Antibody Fv variants against pyocin activator protein PrtN

The target is pyocin activator protein PrtN from Vibrionaceae: MITKFNNLDAKVVLLMKFGMSPVIPLHEIAVEYLGMSFNTALKKARTQSLSLPAFRLDDSQKSEWMVSLEDLANLITQQADKARAEWEELRDIAL

The starting Fv, with heavy (HC) and light (LC) chains each numbered sequentially: VH: QVQLVQSGAEVKKPGSSVKVSCKASGYTSNLYFISWVRQAPGQGLEWMGRILFIVGGANYAQKFQGRVTITADKSTSTAYMELSSLRSEDTAVYYCARASLESYVEGIMDYWGQGTTVTVSS VL: QSVLTQPPSASGTPGQRVTISCSGSSSNIGFLSVNWYQQLPGTAPKLLIYDNNKRARGVPDRFSGSKSGTSASLAISGLQSEDEADYYCAAWDSRLNAEVFGGGIKLTVL

All structures and outcomes here are computed predictions, and none has been measured.

For the HC L52K + LC N97D variant, the predicted strength of binding shrinks. In the starting design, HC Leu52 in CDR-H2 rests against target Leu15 and Met20, and LC Asn97 in CDR-L3 grazes target Ser21. The variant cannot be placed reliably on the target, so its contacts are unknown. A charged lysine probably suits those two nonpolar side chains poorly, but either edit could be responsible. The starting design remains the baseline.

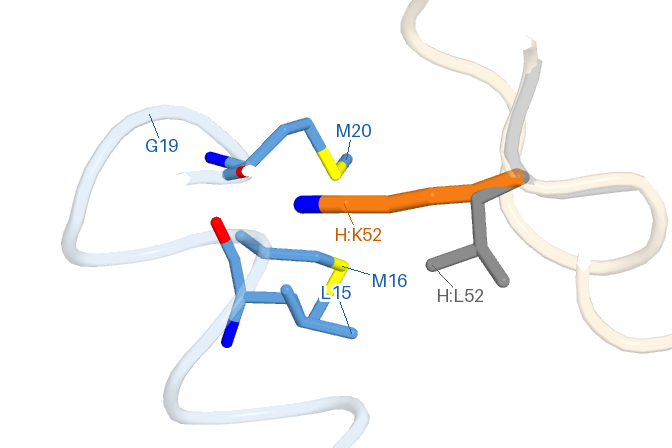
HC L52K, overlaid on the earlier pose near target Leu15, Met16, Gly19 and Met20, with the old side chain gray, the new one orange and target residues blue. Only one of the repeated predictions is pictured each time, with dashes for its possible hydrogen bonds; the text goes by what most predictions agree on, which may be fewer bonds.

HC V105A yields a binder that is predicted to grip the target about as firmly as the baseline. The CDR-H3 valine lies against target Lys11, whereas alanine only brushes target Glu70. LC Phe31 picks up a contact with target Ser68, which may offset the loss. The edit is not kept.

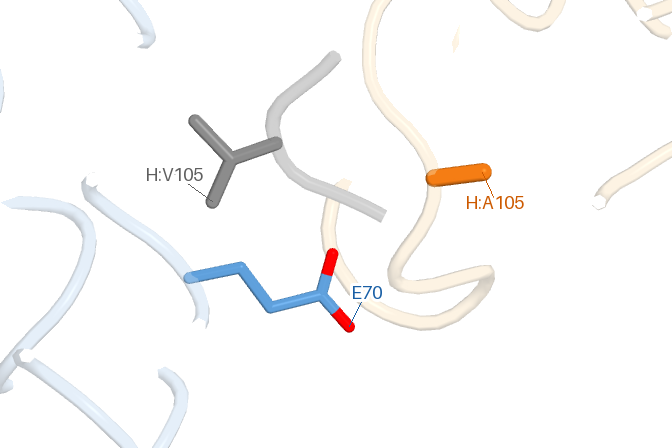
HC V105A beside target Glu70, with the old binder overlaid on the new pose.

With HC L31Y, affinity for the target is expected to increase greatly. Leucine at this CDR-H1 position reaches only target Leu8. Tyrosine covers Leu8, Asp9 and Val12 on the target helix and hydrogen-bonds to Asp9. Its ring and hydroxyl seem well matched to a nonpolar surface with an acidic edge. HC Leu52 and Val55 also gain contact with target Val12, and HC Phe33 with target Met20, while LC Leu32 leaves target Val23. This variant becomes the baseline.

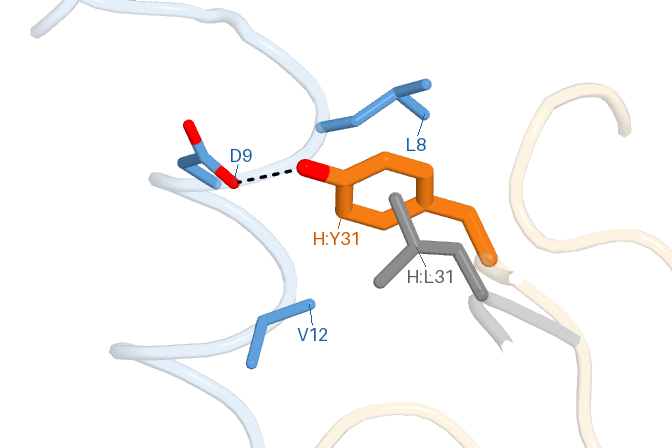
HC L31Y with target Leu8, Asp9 and Val12.

Here HC L101D is examined. Modelled binding is sharply diminished by it. HC Leu101 in CDR-H3 sits against target Lys11 and Leu15, and its backbone hydrogen-bonds to that lysine. No dependable pose emerges with aspartate. Although an acid near a lysine can look attractive, it probably removes useful nonpolar surface and puts a charge beside target Leu15. The baseline stands.

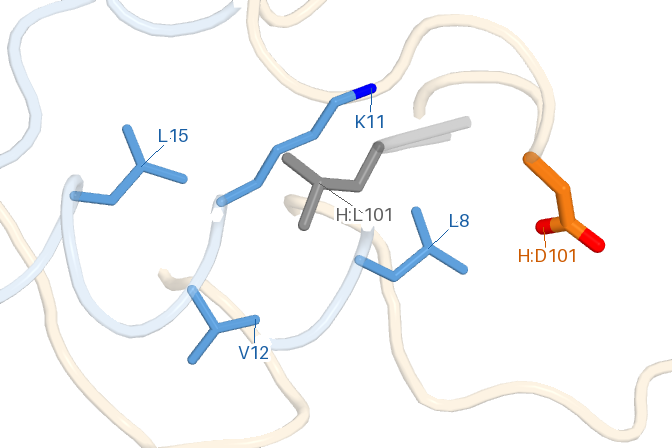
HC L101D, overlaid on the earlier pose near target Leu8, Lys11, Val12 and Leu15.

The predicted affinity conferred by LC S26M roughly equals that of the baseline. The CDR-L1 serine just reaches target Leu57, and methionine skims the target loop at Phe55, Arg56 and Leu57 without settling on it. LC Leu32 regains target Val23. Meanwhile HC Tyr31 loses its packing against target Asp9, and target Met20 loses both its contact with HC Phe33 and its backbone hydrogen bond to HC Arg50. Serine stays.

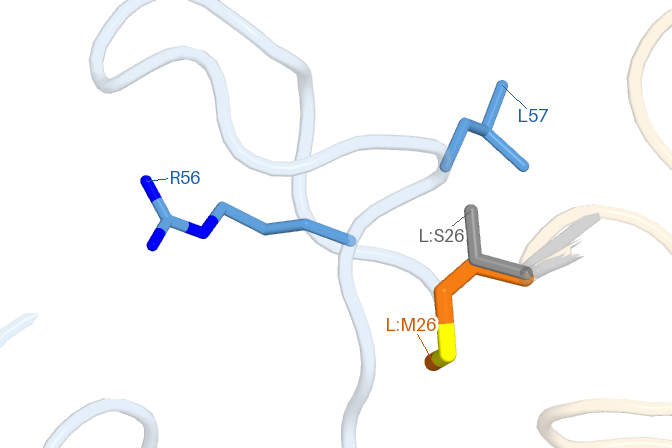
LC S26M near target Arg56 and Leu57, with the old binder overlaid on the new pose.

For the HC V55I variant, the computed strength of binding shrinks. Both side chains at this CDR-H2 position touch target Val12 and Met16, and the only contact lost is the hydrogen bond from LC Asn97 to the backbone of target Gly19. The extra carbon may nudge an already snug fit, though the local contacts do not explain the drop. Valine is retained.

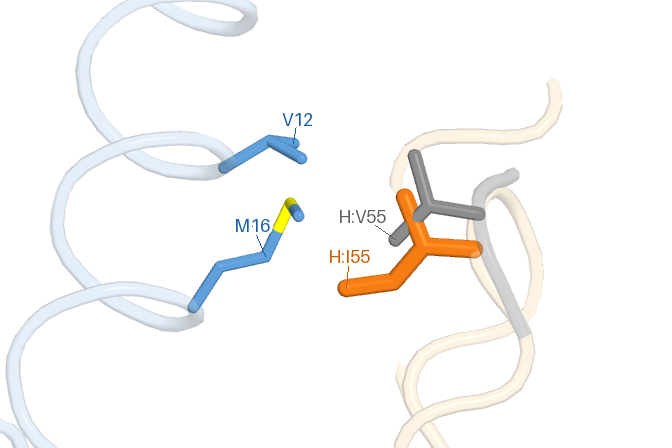
HC V55I with target Val12 and Met16.

HC E102V + LC S26T yields a binder that is expected to grip the target less firmly than the baseline. In CDR-H3, valine meets target Leu8 as glutamate does. LC Thr26 replaces a glancing touch on target Leu57 with a hydrogen bond to its backbone, and also leans on target Asp58. These added contacts do not account for the decline. Losing the glutamate's charge may matter, but the two effects cannot be separated. Neither edit is kept.

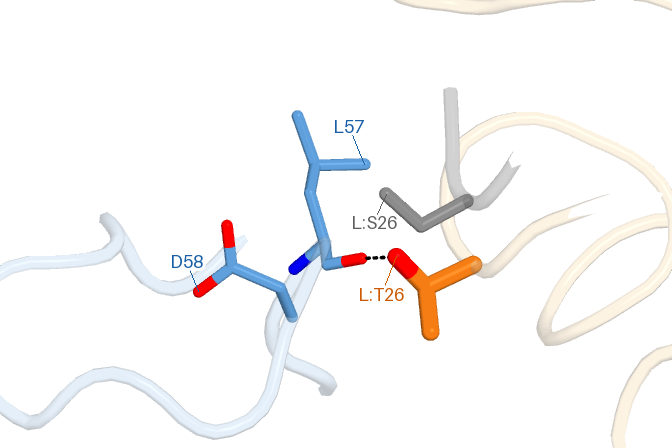
LC S26T with target Leu57 and Asp58.

With HC Y104S, affinity is predicted to increase. Tyrosine and serine at this CDR-H3 position both make only marginal contact with target Glu70, and HC Leu101 loses its packing against target Leu15. The contacts offer no clear reason for the gain, although removing a bulky, little-used ring might let the loop sit more comfortably. The edit joins HC L31Y in the baseline.

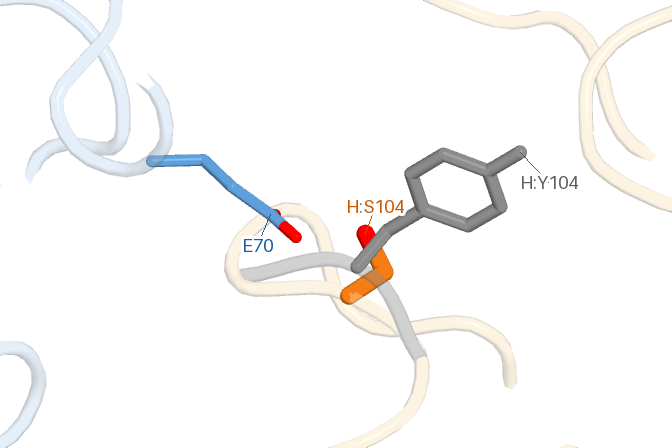
HC Y104S beside target Glu70.

Here HC Y31S is examined. Predicted binding is diminished by it. Serine still touches target Leu8 but gives up tyrosine's contact with target Val12 and its hydrogen bond to target Asp9. HC Val55 also parts from target Val12, and HC Phe33 and Asn59 from target Met20. Since leucine also fares worse than tyrosine, the position appears to need reach and a polar tip together. Tyrosine stays.

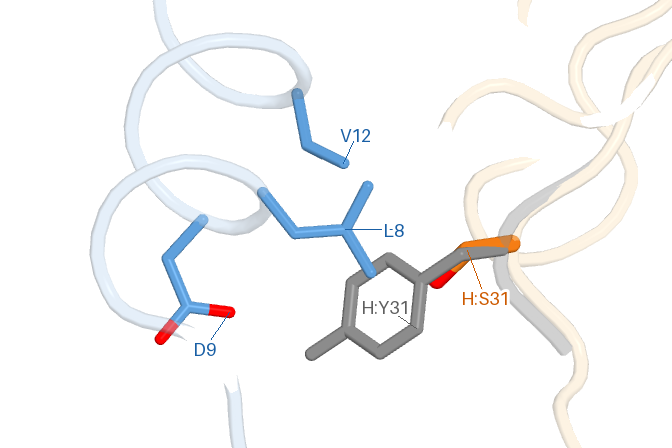
HC Y31S with target Leu8, Asp9 and Val12.

The modelled affinity conferred by LC F31V + LC S94A exceeds that of the baseline. In CDR-L1, valine keeps phenylalanine's contact with target Phe55 and adds target Leu57. In CDR-L3, serine only grazes target Val23 and Leu57, while alanine rests against that leucine. LC Ser26 also gains contact with target Asp58. Compact nonpolar side chains may let this target loop nestle closer, though neither edit can be credited alone. Both enter the baseline.

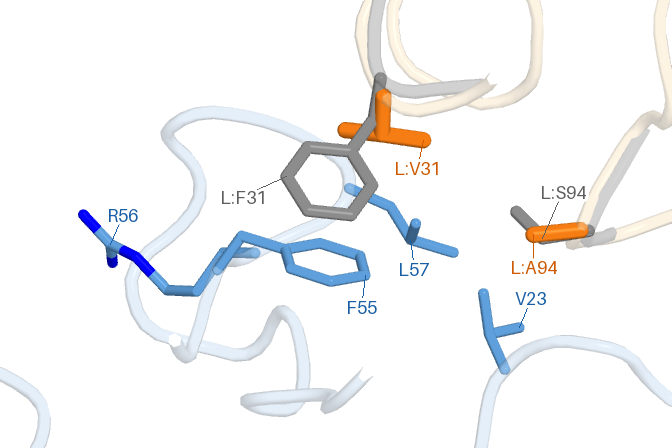
LC F31V + LC S94A with target Val23, Phe55, Arg56 and Leu57.

For the LC S26N variant, the predicted strength of binding holds about steady. In this baseline, serine hydrogen-bonds to the backbone of target Leu57 and lies against target Asp58. Asparagine only brushes the two, which suggests that these contacts contribute little. The baseline is unchanged.

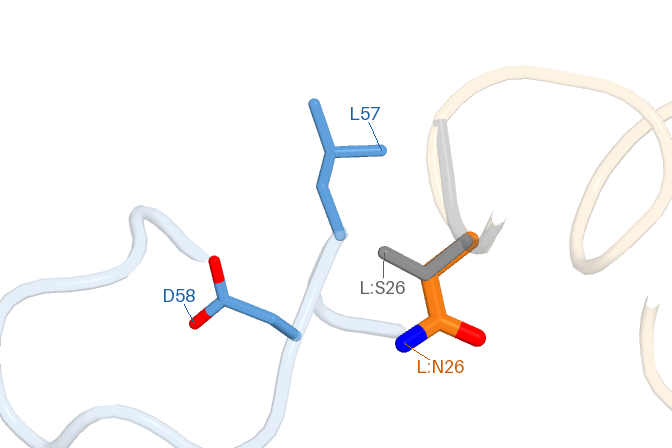
LC S26N with target Leu57 and Asp58.

HC G57R yields a binder whose computed grip is about as firm as the baseline's. The CDR-H2 glycine hardly reaches target Met16 and Met20. Arginine hydrogen-bonds to the backbone of the first and lies along the second. The cost of ordering a long, charged side chain and stripping away its water may cancel that gain. Glycine is retained.

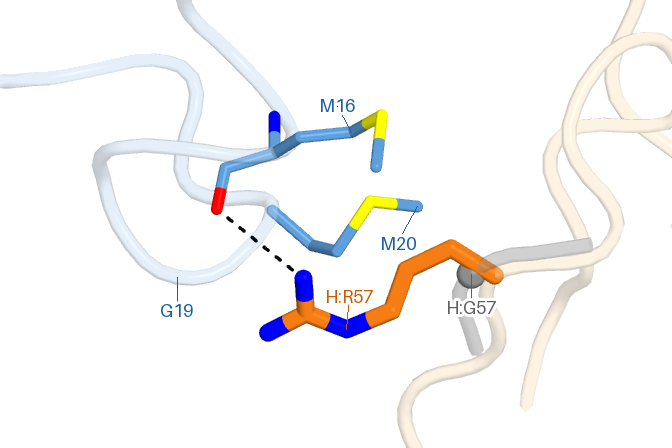
HC G57R with target Met16, Gly19 and Met20.

With HC E102W, affinity is expected to decrease. Glutamate here sits at the fringe of target Leu8 and Lys11. Tryptophan presses on target Leu8, but HC Leu101 loses its own contact with that residue, so the ring may simply displace a useful neighbor. The glutamate's charge may also complement target Lys11, which would fit the earlier variant containing HC E102V, although no salt bridge is seen. The edit is dropped.

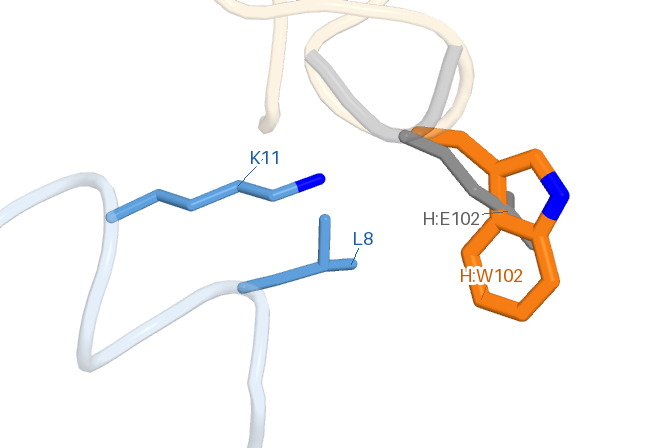
HC E102W with target Leu8 and Lys11.

Here HC L52Y is examined. Computed binding is greatly diminished by it. Leucine fits among target Val12, Leu15 and Met20, while tyrosine keeps only Val12 and Met20. HC Tyr31 loses its hydrogen bond to target Asp9, and HC Ile54 and Val55 come off target Val12. New contacts of HC Leu101, HC Glu102 and LC Ala94 with target Leu15, Leu8 and Val23, respectively, do not compensate. The ring is probably too large and shifts the neighboring residues on the helix. Leucine stays.

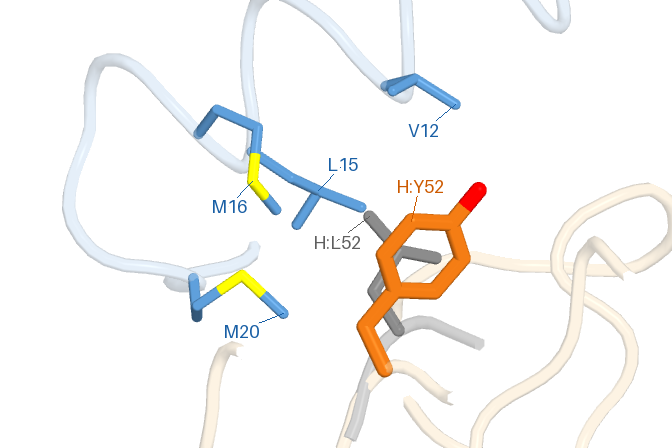
HC L52Y with target Val12, Leu15, Met16 and Met20.

The predicted affinity conferred by HC S103A about equals that of the baseline. Neither side chain at this CDR-H3 position makes lasting contact with the target, and the only gain is that HC Glu102 settles against target Leu8. The edit is not carried forward.

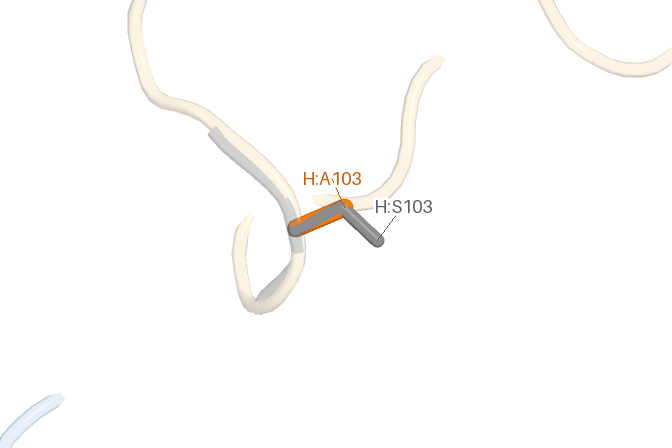
HC S103A, with no target residue close enough to be drawn.

The best design overall carries HC L31Y + HC Y104S + LC F31V + LC S94A. It is predicted to bind far better than the starting design, and its interface is modelled with confidence.

Its sequence is: VH: QVQLVQSGAEVKKPGSSVKVSCKASGYTSNYYFISWVRQAPGQGLEWMGRILFIVGGANYAQKFQGRVTITADKSTSTAYMELSSLRSEDTAVYYCARASLESSVEGIMDYWGQGTTVTVSS VL: QSVLTQPPSASGTPGQRVTISCSGSSSNIGVLSVNWYQQLPGTAPKLLIYDNNKRARGVPDRFSGSKSGTSASLAISGLQSEDEADYYCAAWDARLNAEVFGGGIKLTVL

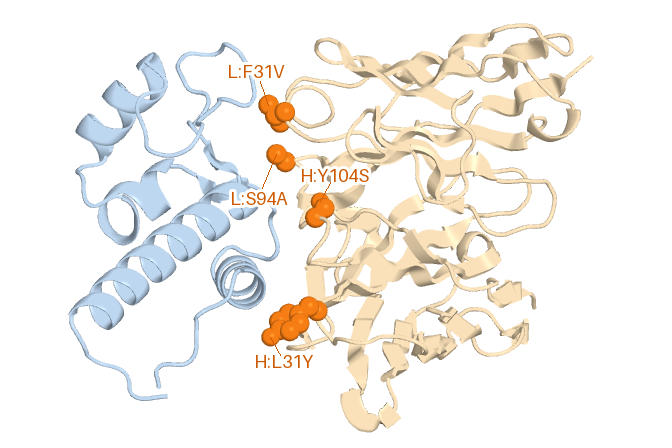
The whole final complex, with the target pale blue, the binder pale orange and the side chains that differ from the start as orange spheres.

The predictions favor a binder that covers target Leu8, Val12, Leu15 and Met16 on the helix, and nearby Met20, with closely fitted nonpolar side chains. HC position 31 does best with tyrosine, which also reaches target Asp9. HC Leu52, Val55 and Leu101 are preferred to the bulkier or charged replacements tried, and HC Phe33 and Arg50 add contacts at target Met20. In CDR-H3, serine is favored over tyrosine at HC position 104, and glutamate is worth keeping at HC position 102.

At the target loop from Phe55 to Asp58, the predictions favor the compact nonpolar pair LC Val31 and Ala94, alongside a salt bridge from LC Arg95 to target Asp58. LC position 26 and HC positions 57, 103 and 105 tolerate the single edits tried without benefiting. The edits most clearly disfavored are an acid at HC position 101 and an aromatic ring at HC position 52, both facing the target helix.